Side-chain replacements in a nanobody against a DUF4160 protein

The target is a bacterial DUF4160 domain-containing protein: MPTVLRIRSFRFHFYSNEGIEPAHIHVDTPDGECKFWLNPVELARAGGLPPRVLREIQSLILENERFLLEKFHEYHGR

The starting nanobody, numbered sequentially like the target, is: QLQLQESGPGLVKPSETLSLTCTVSGGSINTRGYLWSWIRQPPGKGLEWIGHIYYRVTPSYNPSLENRVTISVDTSKNQFSLKLSSVTAADTAVYYCARYDLNDDDGSDMDYRGQGTLVTVSS

This is the structural model for those sequences.
């Protein structure tokens, strides 16, 4: 599962078996893993993370949305 | 104006289940962009996040509590609820329901919070 972006303790990545899903991104943190849909950006799974952390991650995804979308399509051949 | 109000018993016996309901008025809980949350503050301590629910996503919980916590929503009553099982004296706290705006980037932790309700766990 390739790392697409790393910012501080957040690791943005994909799973290989999710290529048929709508565009999305997984984010690992020390306290759990969350998932966001892309285009539009929306929380898909909160993963035991508190609201402040989810807000920070969503902001980072929004700032990098085009890059993450491009990487999703590159990784899954779409 | 959005308002949140906690309700439920203020006294719970050890080993039993703490049950609280948050009634939301002046806005709908069935709305994207918000985390509907339970938090608590034990006497003399800071706030502790318990869990939250997001529009049509399964609830998410603080890992330290997750095996004892259930958060549910009743959209027809515009309410969301907390159940905390197997309580001990350590669960004595003021419990708050709150709304967090996930799109708010002004640094605020929550944009609305209820007045809070003291729940005491005592035999």
């Amino acid at each position: 599962m390739p790392t697409v972006l790393r910012i501080r303790s957040f690791r943005f990545h994909f799973y290989s078996n999710e290529g048929i899903e709508p565009a999305h991104i997984h984010v690992d943190t020390p306290d759990g893993e969350c998932k966001f849909w892309l285009n539009p950006v929306e929380l898909a799974r909160a993963g035991g993370l508190p609201p402040r952390v989810l807000r920070e991650i969503q902001s980072l995804i929004l700032e990098n949305e085009r890059f993450l979308l491009e990487k999703f399509h590159e990784y899954h051949g779409r | 104006q959005l308002q949140l109000q906690e309700s439920g018993p203020g006294l719970v016996k050890p080993s039993e289940t703490l049950s609280l309901t948050c009634t939301v008025s002046g806005g709908s809980i069935n709305t994207r962009g918000y985390l509907w949350s339970w938090i608590r503050q034990p006497p003399g301590k800071g706030l502790e996040w318990i869990g939250h629910i997001y529009y049509r996503v399964t609830p998410s919980y603080n890992p330290s509590l997750e095996n004892r916590v259930t958060i549910s929503v009743d959209t027809s009553k515009n309410q969301f609820s907390l159940k905390l099982s197997s309580v001990t004296a350590a669960d004595t706290a003021v419990y708050y329901c709150a709304r967090y705006d996930l799109n708010d980037d002004d640094g605020s932790d929550m944009d609305y919070r209820g007045q809070g309700t003291l729940v005491t766990v005592s035999s």

None of these binders has been made or assayed, so all structures and outcomes are computed predictions.

The first mutant carries S37D in the binder's CDR1, where serine only grazes target Pro51. Is this replacement beneficial, detrimental or neutral?

Prediction: Neutral, so the starting design remains the running best. Aspartate also just brushes Pro51, which suggests that neither side chain contributes much there.

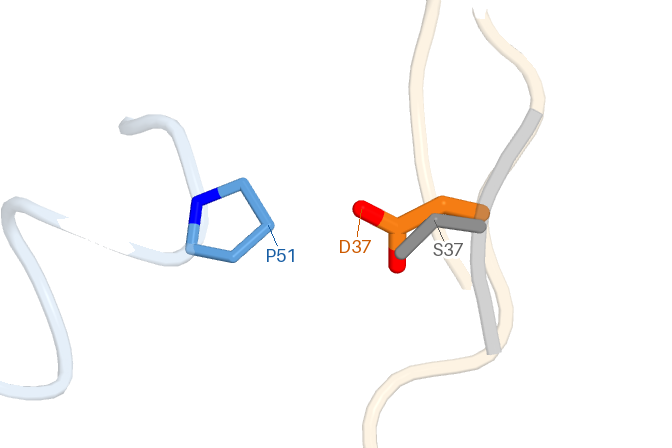
S37D beside target Pro51, with the old side chain in gray, the new one in orange and the target in blue. Throughout, dashed lines are the polar contacts of just the one model drawn; the text counts only contacts that most of the models share.

Binder Asp104 and Ser108, in CDR3, each make a backbone hydrogen bond to Arg55 on a target helix. How would binding shift with D104G and S108D together?

Prediction: It would probably strengthen, and this mutant becomes the running best. Gly104 lightly touches target Arg55, while Asp108 skims Arg52 and Arg55. The negative charge may be better placed near both arginines, or glycine may ease the loop's bend, but neither replacement can be credited alone.

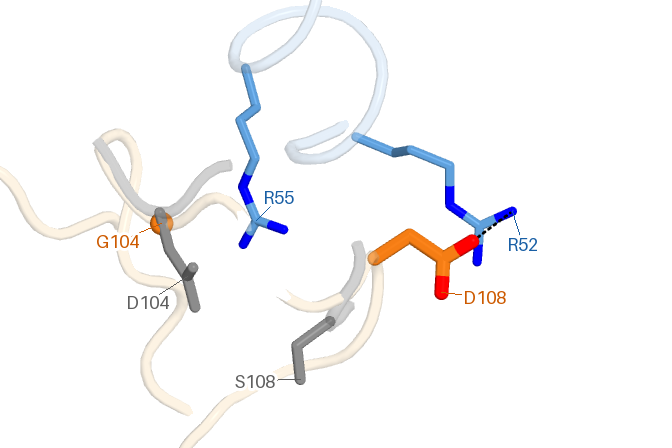
D104G and S108D with target Arg52 and Arg55.

In CDR2, binder Val57 rests against Ala44 on a target strand, and binder Tyr61 scarcely reaches target Gly48. Should you prioritize a mutant combining V57W and Y61F?

Prediction: No, predicted binding falls sharply. No reliable bound arrangement emerges, so new contacts cannot be assigned. Tryptophan may be too bulky beside Ala44, although the pairing leaves the cause open.

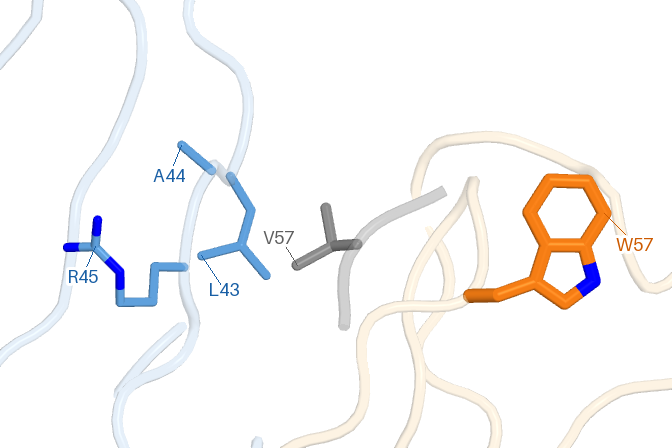
V57W laid onto the running best's pose, with target Leu43, Ala44 and Arg45.

Y61A alone removes the ring of that same binder tyrosine at the edge of target Gly48. Which label fits: beneficial, detrimental or neutral?

Prediction: Beneficial, and Y61A is carried forward. Alanine has equally little contact with Gly48, while binder Arg32 now packs against its salt-bridge partner, target Glu42. The local contacts do not explain the gain, which may be indirect.

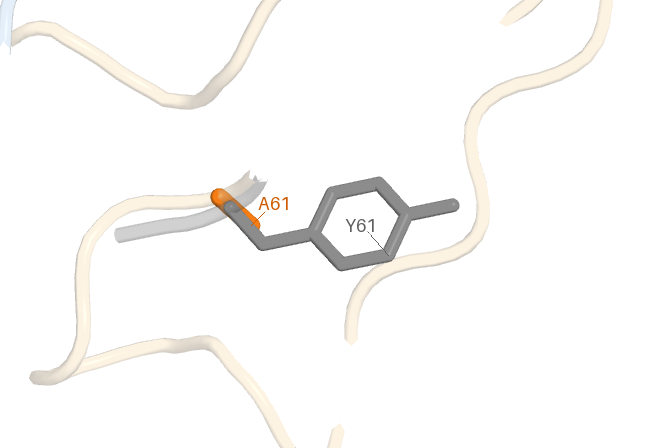
Y61A, with no target residue close enough to be drawn.

In the running best, binder Asp108 now lies against target Arg52. What would happen to binding if D108R reversed its charge?

Prediction: It would likely weaken, so Asp108 stays. The new arginine makes a backbone hydrogen bond to target Arg55, but it brings a positive charge near two target arginines, and repulsion is a plausible cost.

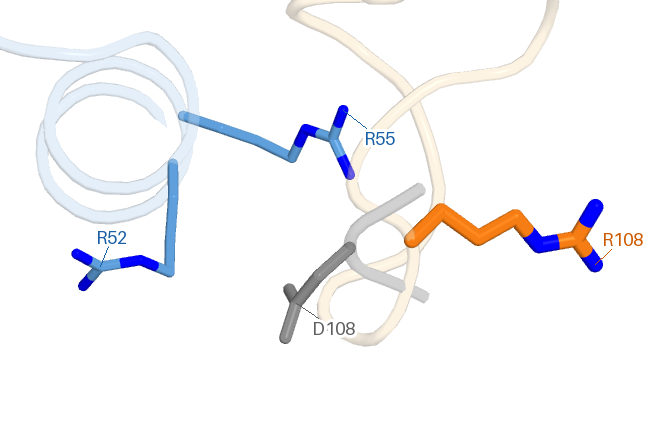
D108R with target Arg52 and Arg55.

Binder Tyr100, in CDR3, packs against target Pro51 and Arg55, and Y100F takes away only its hydroxyl. Does this mutant deserve priority?

Prediction: Yes, modelled binding rises, and it becomes the running best. Phe100 keeps both contacts and adds target Arg52. Binder Asp105 and Asp108 gain backbone hydrogen bonds to Arg55, and binder Asp109 gains a salt bridge to it. In exchange, binder Gly107 loses its backbone bond to Arg55 and Asp108 its packing on Arg52. Without the hydroxyl, the ring may sit more comfortably against the helix.

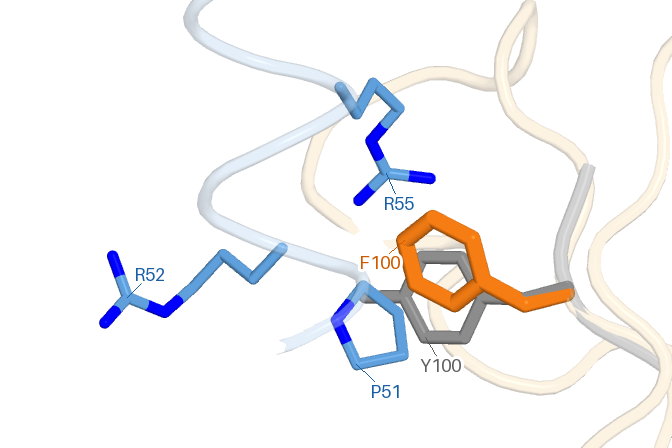
Y100F with target Pro51, Arg52 and Arg55.

Further along CDR3, binder Asp106 makes a backbone hydrogen bond to target Arg55. Would you call the longer, uncharged replacement D106Q beneficial, detrimental or neutral?

Prediction: Beneficial, and it joins the running best. Binder Gln106, Gly107 and Asp108 all form backbone hydrogen bonds to target Arg52, though binder Asp109 loses its salt bridge to Arg55. The loop seems to gain more from settling around Arg52 than it loses with one negative charge.

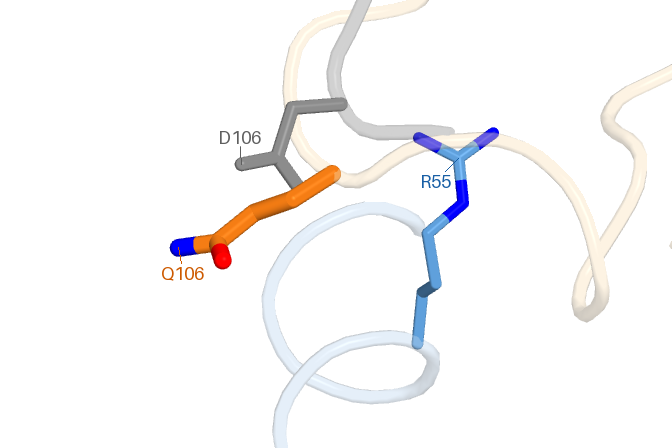
D106Q with target Arg55.

Binder Asp101, also in CDR3, has its own backbone hydrogen bond to target Arg55. How would binding respond to D101E, which keeps the charge and adds one methylene?

Prediction: It would likely weaken, and Asp101 is retained. Glutamate only grazes Arg55, binder Phe100 loses its packing on both target arginines, and binder Asp105 loses its bond to Arg55. New contacts from binder Leu102 and Gln106 apparently fail to compensate, suggesting that the extra length unsettles the loop.

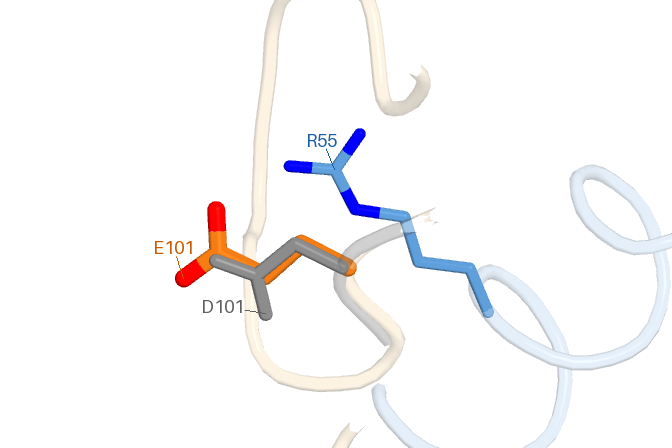
D101E with target Arg55.

Binder Asp101 and Asp108 both make backbone hydrogen bonds to target Arg55, and Asp108 makes another to Arg52. Should D101R with D108S be high on your list to make?

Prediction: No, computed binding drops steeply, and the mutant cannot be placed on the target with confidence. Removing two acids and adding an arginine probably suits this positive patch poorly, but the two effects cannot be separated.

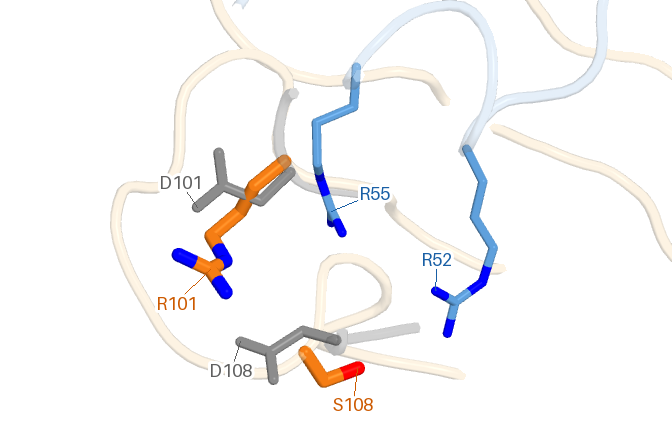
D101R and D108S laid onto the running best's pose, with target Arg52 and Arg55.

In CDR3, binder Leu102 packs against target Leu54 and Arg55 and makes a backbone hydrogen bond to Gln58, while binder Gly104 makes one to Arg55. Is L102G with G104Y beneficial, detrimental or neutral?

Prediction: Strongly detrimental, so neither is kept. There is no dependable model of the complex. Losing leucine's hydrophobic surface could be responsible, as could crowding the loop with a tyrosine ring.

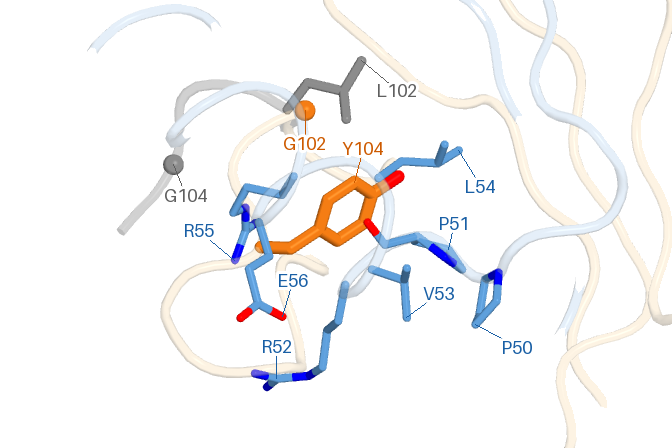
L102G and G104Y laid onto the running best's pose, with target residues Pro50 through Glu56.

The ring of binder Phe100 lies against target Pro51, Arg52 and Arg55. How would binding shift if the binder took on F100L?

Prediction: It would likely weaken greatly, so Phe100 stays. Leucine touches the same three residues, and binder Gln106 gains contacts with target Arg55 and Glu56. However, binder Gly104 and Gly107 lose their backbone bonds to Arg55 and Arg52, respectively. A flat ring may support the loop in a way that a branched side chain cannot.

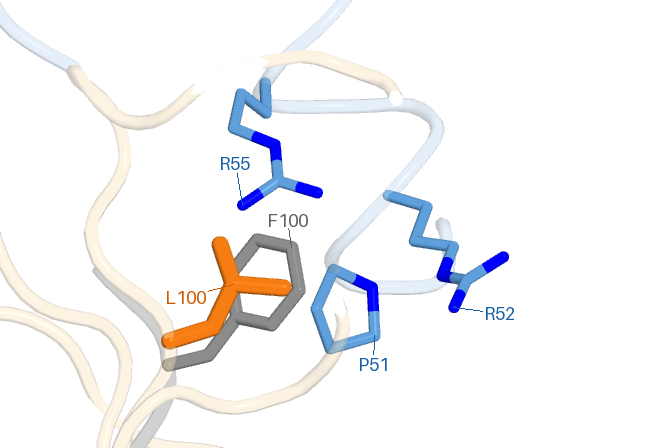
F100L with target Pro51, Arg52 and Arg55.

Binder Asp109, late in CDR3, now has only glancing contact with target Arg52 and Arg55. Would you prioritize D109N, which turns its acid into an amide?

Prediction: No, expected binding falls a long way. Asparagine packs against Arg55, but binder Phe100 loses its packing on both arginines and binder Asp101 its backbone bond to Arg55. The charge probably matters here even without a steady salt bridge, since electrostatic attraction acts beyond direct contact.

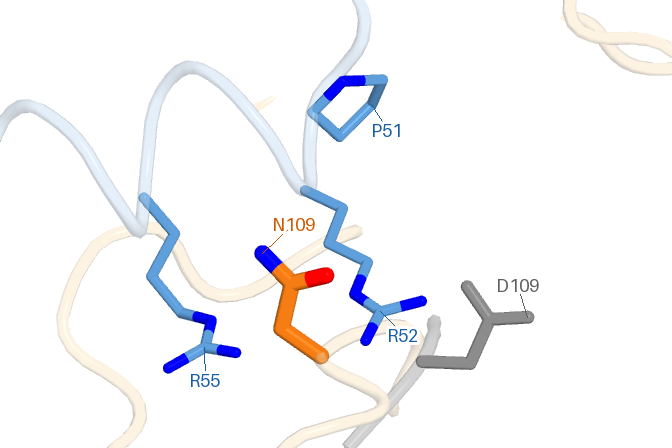
D109N with target Pro51, Arg52 and Arg55.

G104E puts an acid in place of binder Gly104, whose backbone bonds to target Arg55. Which label would you choose: beneficial, detrimental or neutral?

Prediction: Detrimental by a wide margin, and glycine remains. Glutamate hardly touches Arg55, binder Phe100 loses its packing on both arginines, and binder Asp105 loses its backbone bond to Arg55. The loop may need glycine's flexibility here, a reading that also fits the mutants involving aspartate and tyrosine.

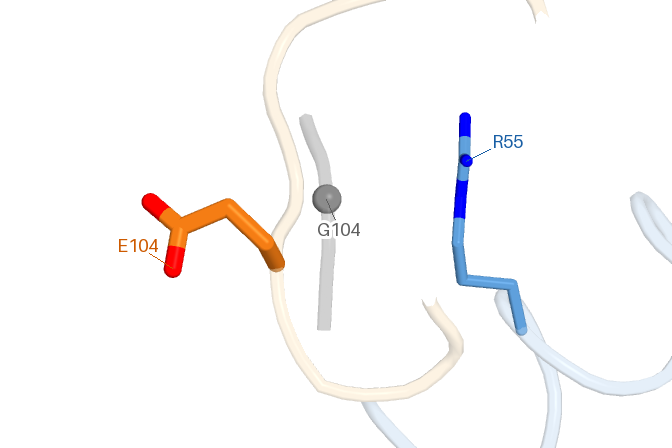
G104E with target Arg55.

Binder Asn103, in CDR3, hydrogen-bonds to Gln58 on the target helix. What would N103Y do to binding?

Prediction: It would probably weaken severely, leaving the running best unchanged. Tyrosine packs against target Gln58 and Leu62 and hydrogen-bonds to the backbone of target Val41. Yet binder Leu102, Gly104 and Gln106 lose their backbone bonds to the helix, so accommodating the ring seems to displace the loop.

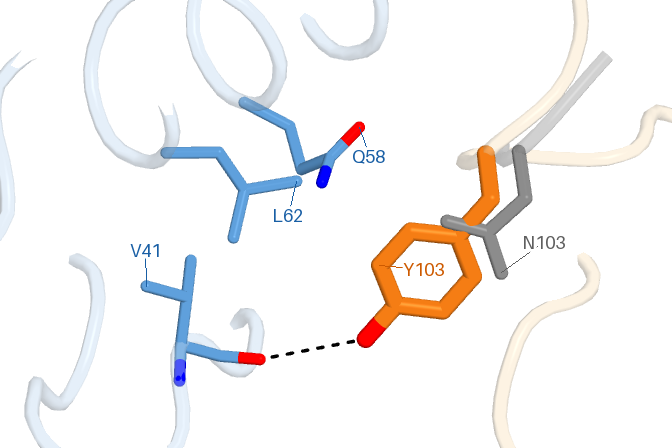
N103Y with target Val41, Gln58 and Leu62.

N103T instead gives that binder asparagine's place beside target Gln58 to a small, branched polar residue. Is it one to prioritize?

Prediction: No, predicted binding is much weaker. Threonine only brushes Gln58, and binder residues 106 to 108 lose their backbone bonds to target Arg52, although binder Asp109 gains a salt bridge to it. Together with the tyrosine result, this suggests that asparagine's particular reach helps position the loop.

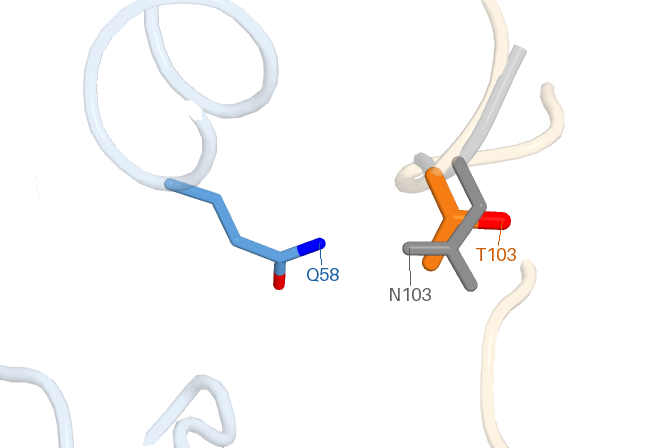
N103T with target Gln58.

Back in CDR2, V57L modestly enlarges binder Val57, which sits against target Ala44. Is it beneficial, detrimental or neutral?

Prediction: Neutral, so valine stays. Leucine contacts target Leu43 as well as Ala44, but valine apparently supplies enough hydrophobic contact already.

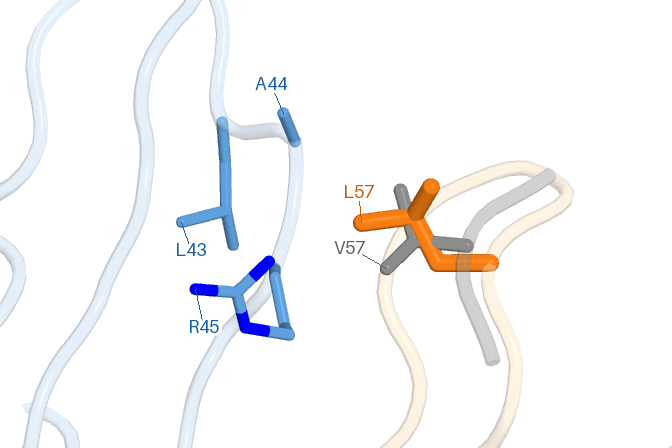
V57L with target Leu43, Ala44 and Arg45.

V57G removes the side chain with which binder Val57 touches target Ala44. How would binding shift?

Prediction: It would likely weaken, and the replacement is not kept. Glycine has no lasting contact with the target, and binder Asp108 loses its backbone bond to target Arg52. A medium-sized hydrophobic side chain seems to suit this spot.

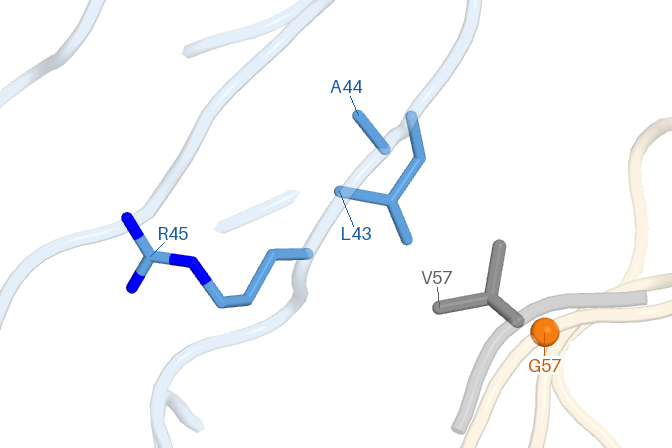
V57G with target Leu43, Ala44 and Arg45.

The best design overall carries Y61A, Y100F, D104G, D106Q and S108D. It is predicted to bind far better than the start, with a confidently modelled interface. Its sequence is: QLQLQESGPGLVKPSETLSLTCTVSGGSINTRGYLWSWIRQPPGKGLEWIGHIYYRVTPSANPSLENRVTISVDTSKNQFSLKLSSVTAADTAVYYCARFDLNGDQGDDMDYRGQGTLVTVSS

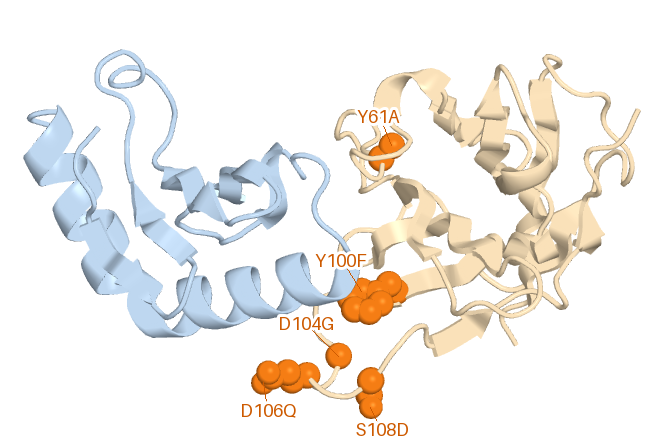
The whole final complex, with the target in pale blue, the binder in pale orange and side chains that differ from the start as orange spheres.

The predictions favor a binder whose CDR3 offers backbone hydrogen bonds to target Arg52, Arg55 and Gln58. That loop does best with phenylalanine at 100, a short acid at 101, asparagine at 103, glycine at 104, glutamine at 106 and negative charge at 108 and 109. Binder Leu102 supplies hydrophobic packing, though it is never replaced alone.

Outside CDR3, the predictions favor valine or leucine at binder position 57 and alanine over tyrosine at 61. The modelled interface also rests on unvaried binder residues: Arg32 and Tyr54 bond to target Glu42, Ser60 bonds to target Gly48, and Leu35, Trp49 and His52 gather around target Pro51.

The changes to avoid, by these predictions, are positive charge facing the target arginines, extra bulk at binder positions 101, 103 or 104, and loss of the ring at 100 or the side chain at 57. Even an added acid or a new contact appears to be a poor trade when it disturbs the loop's fit against the helix.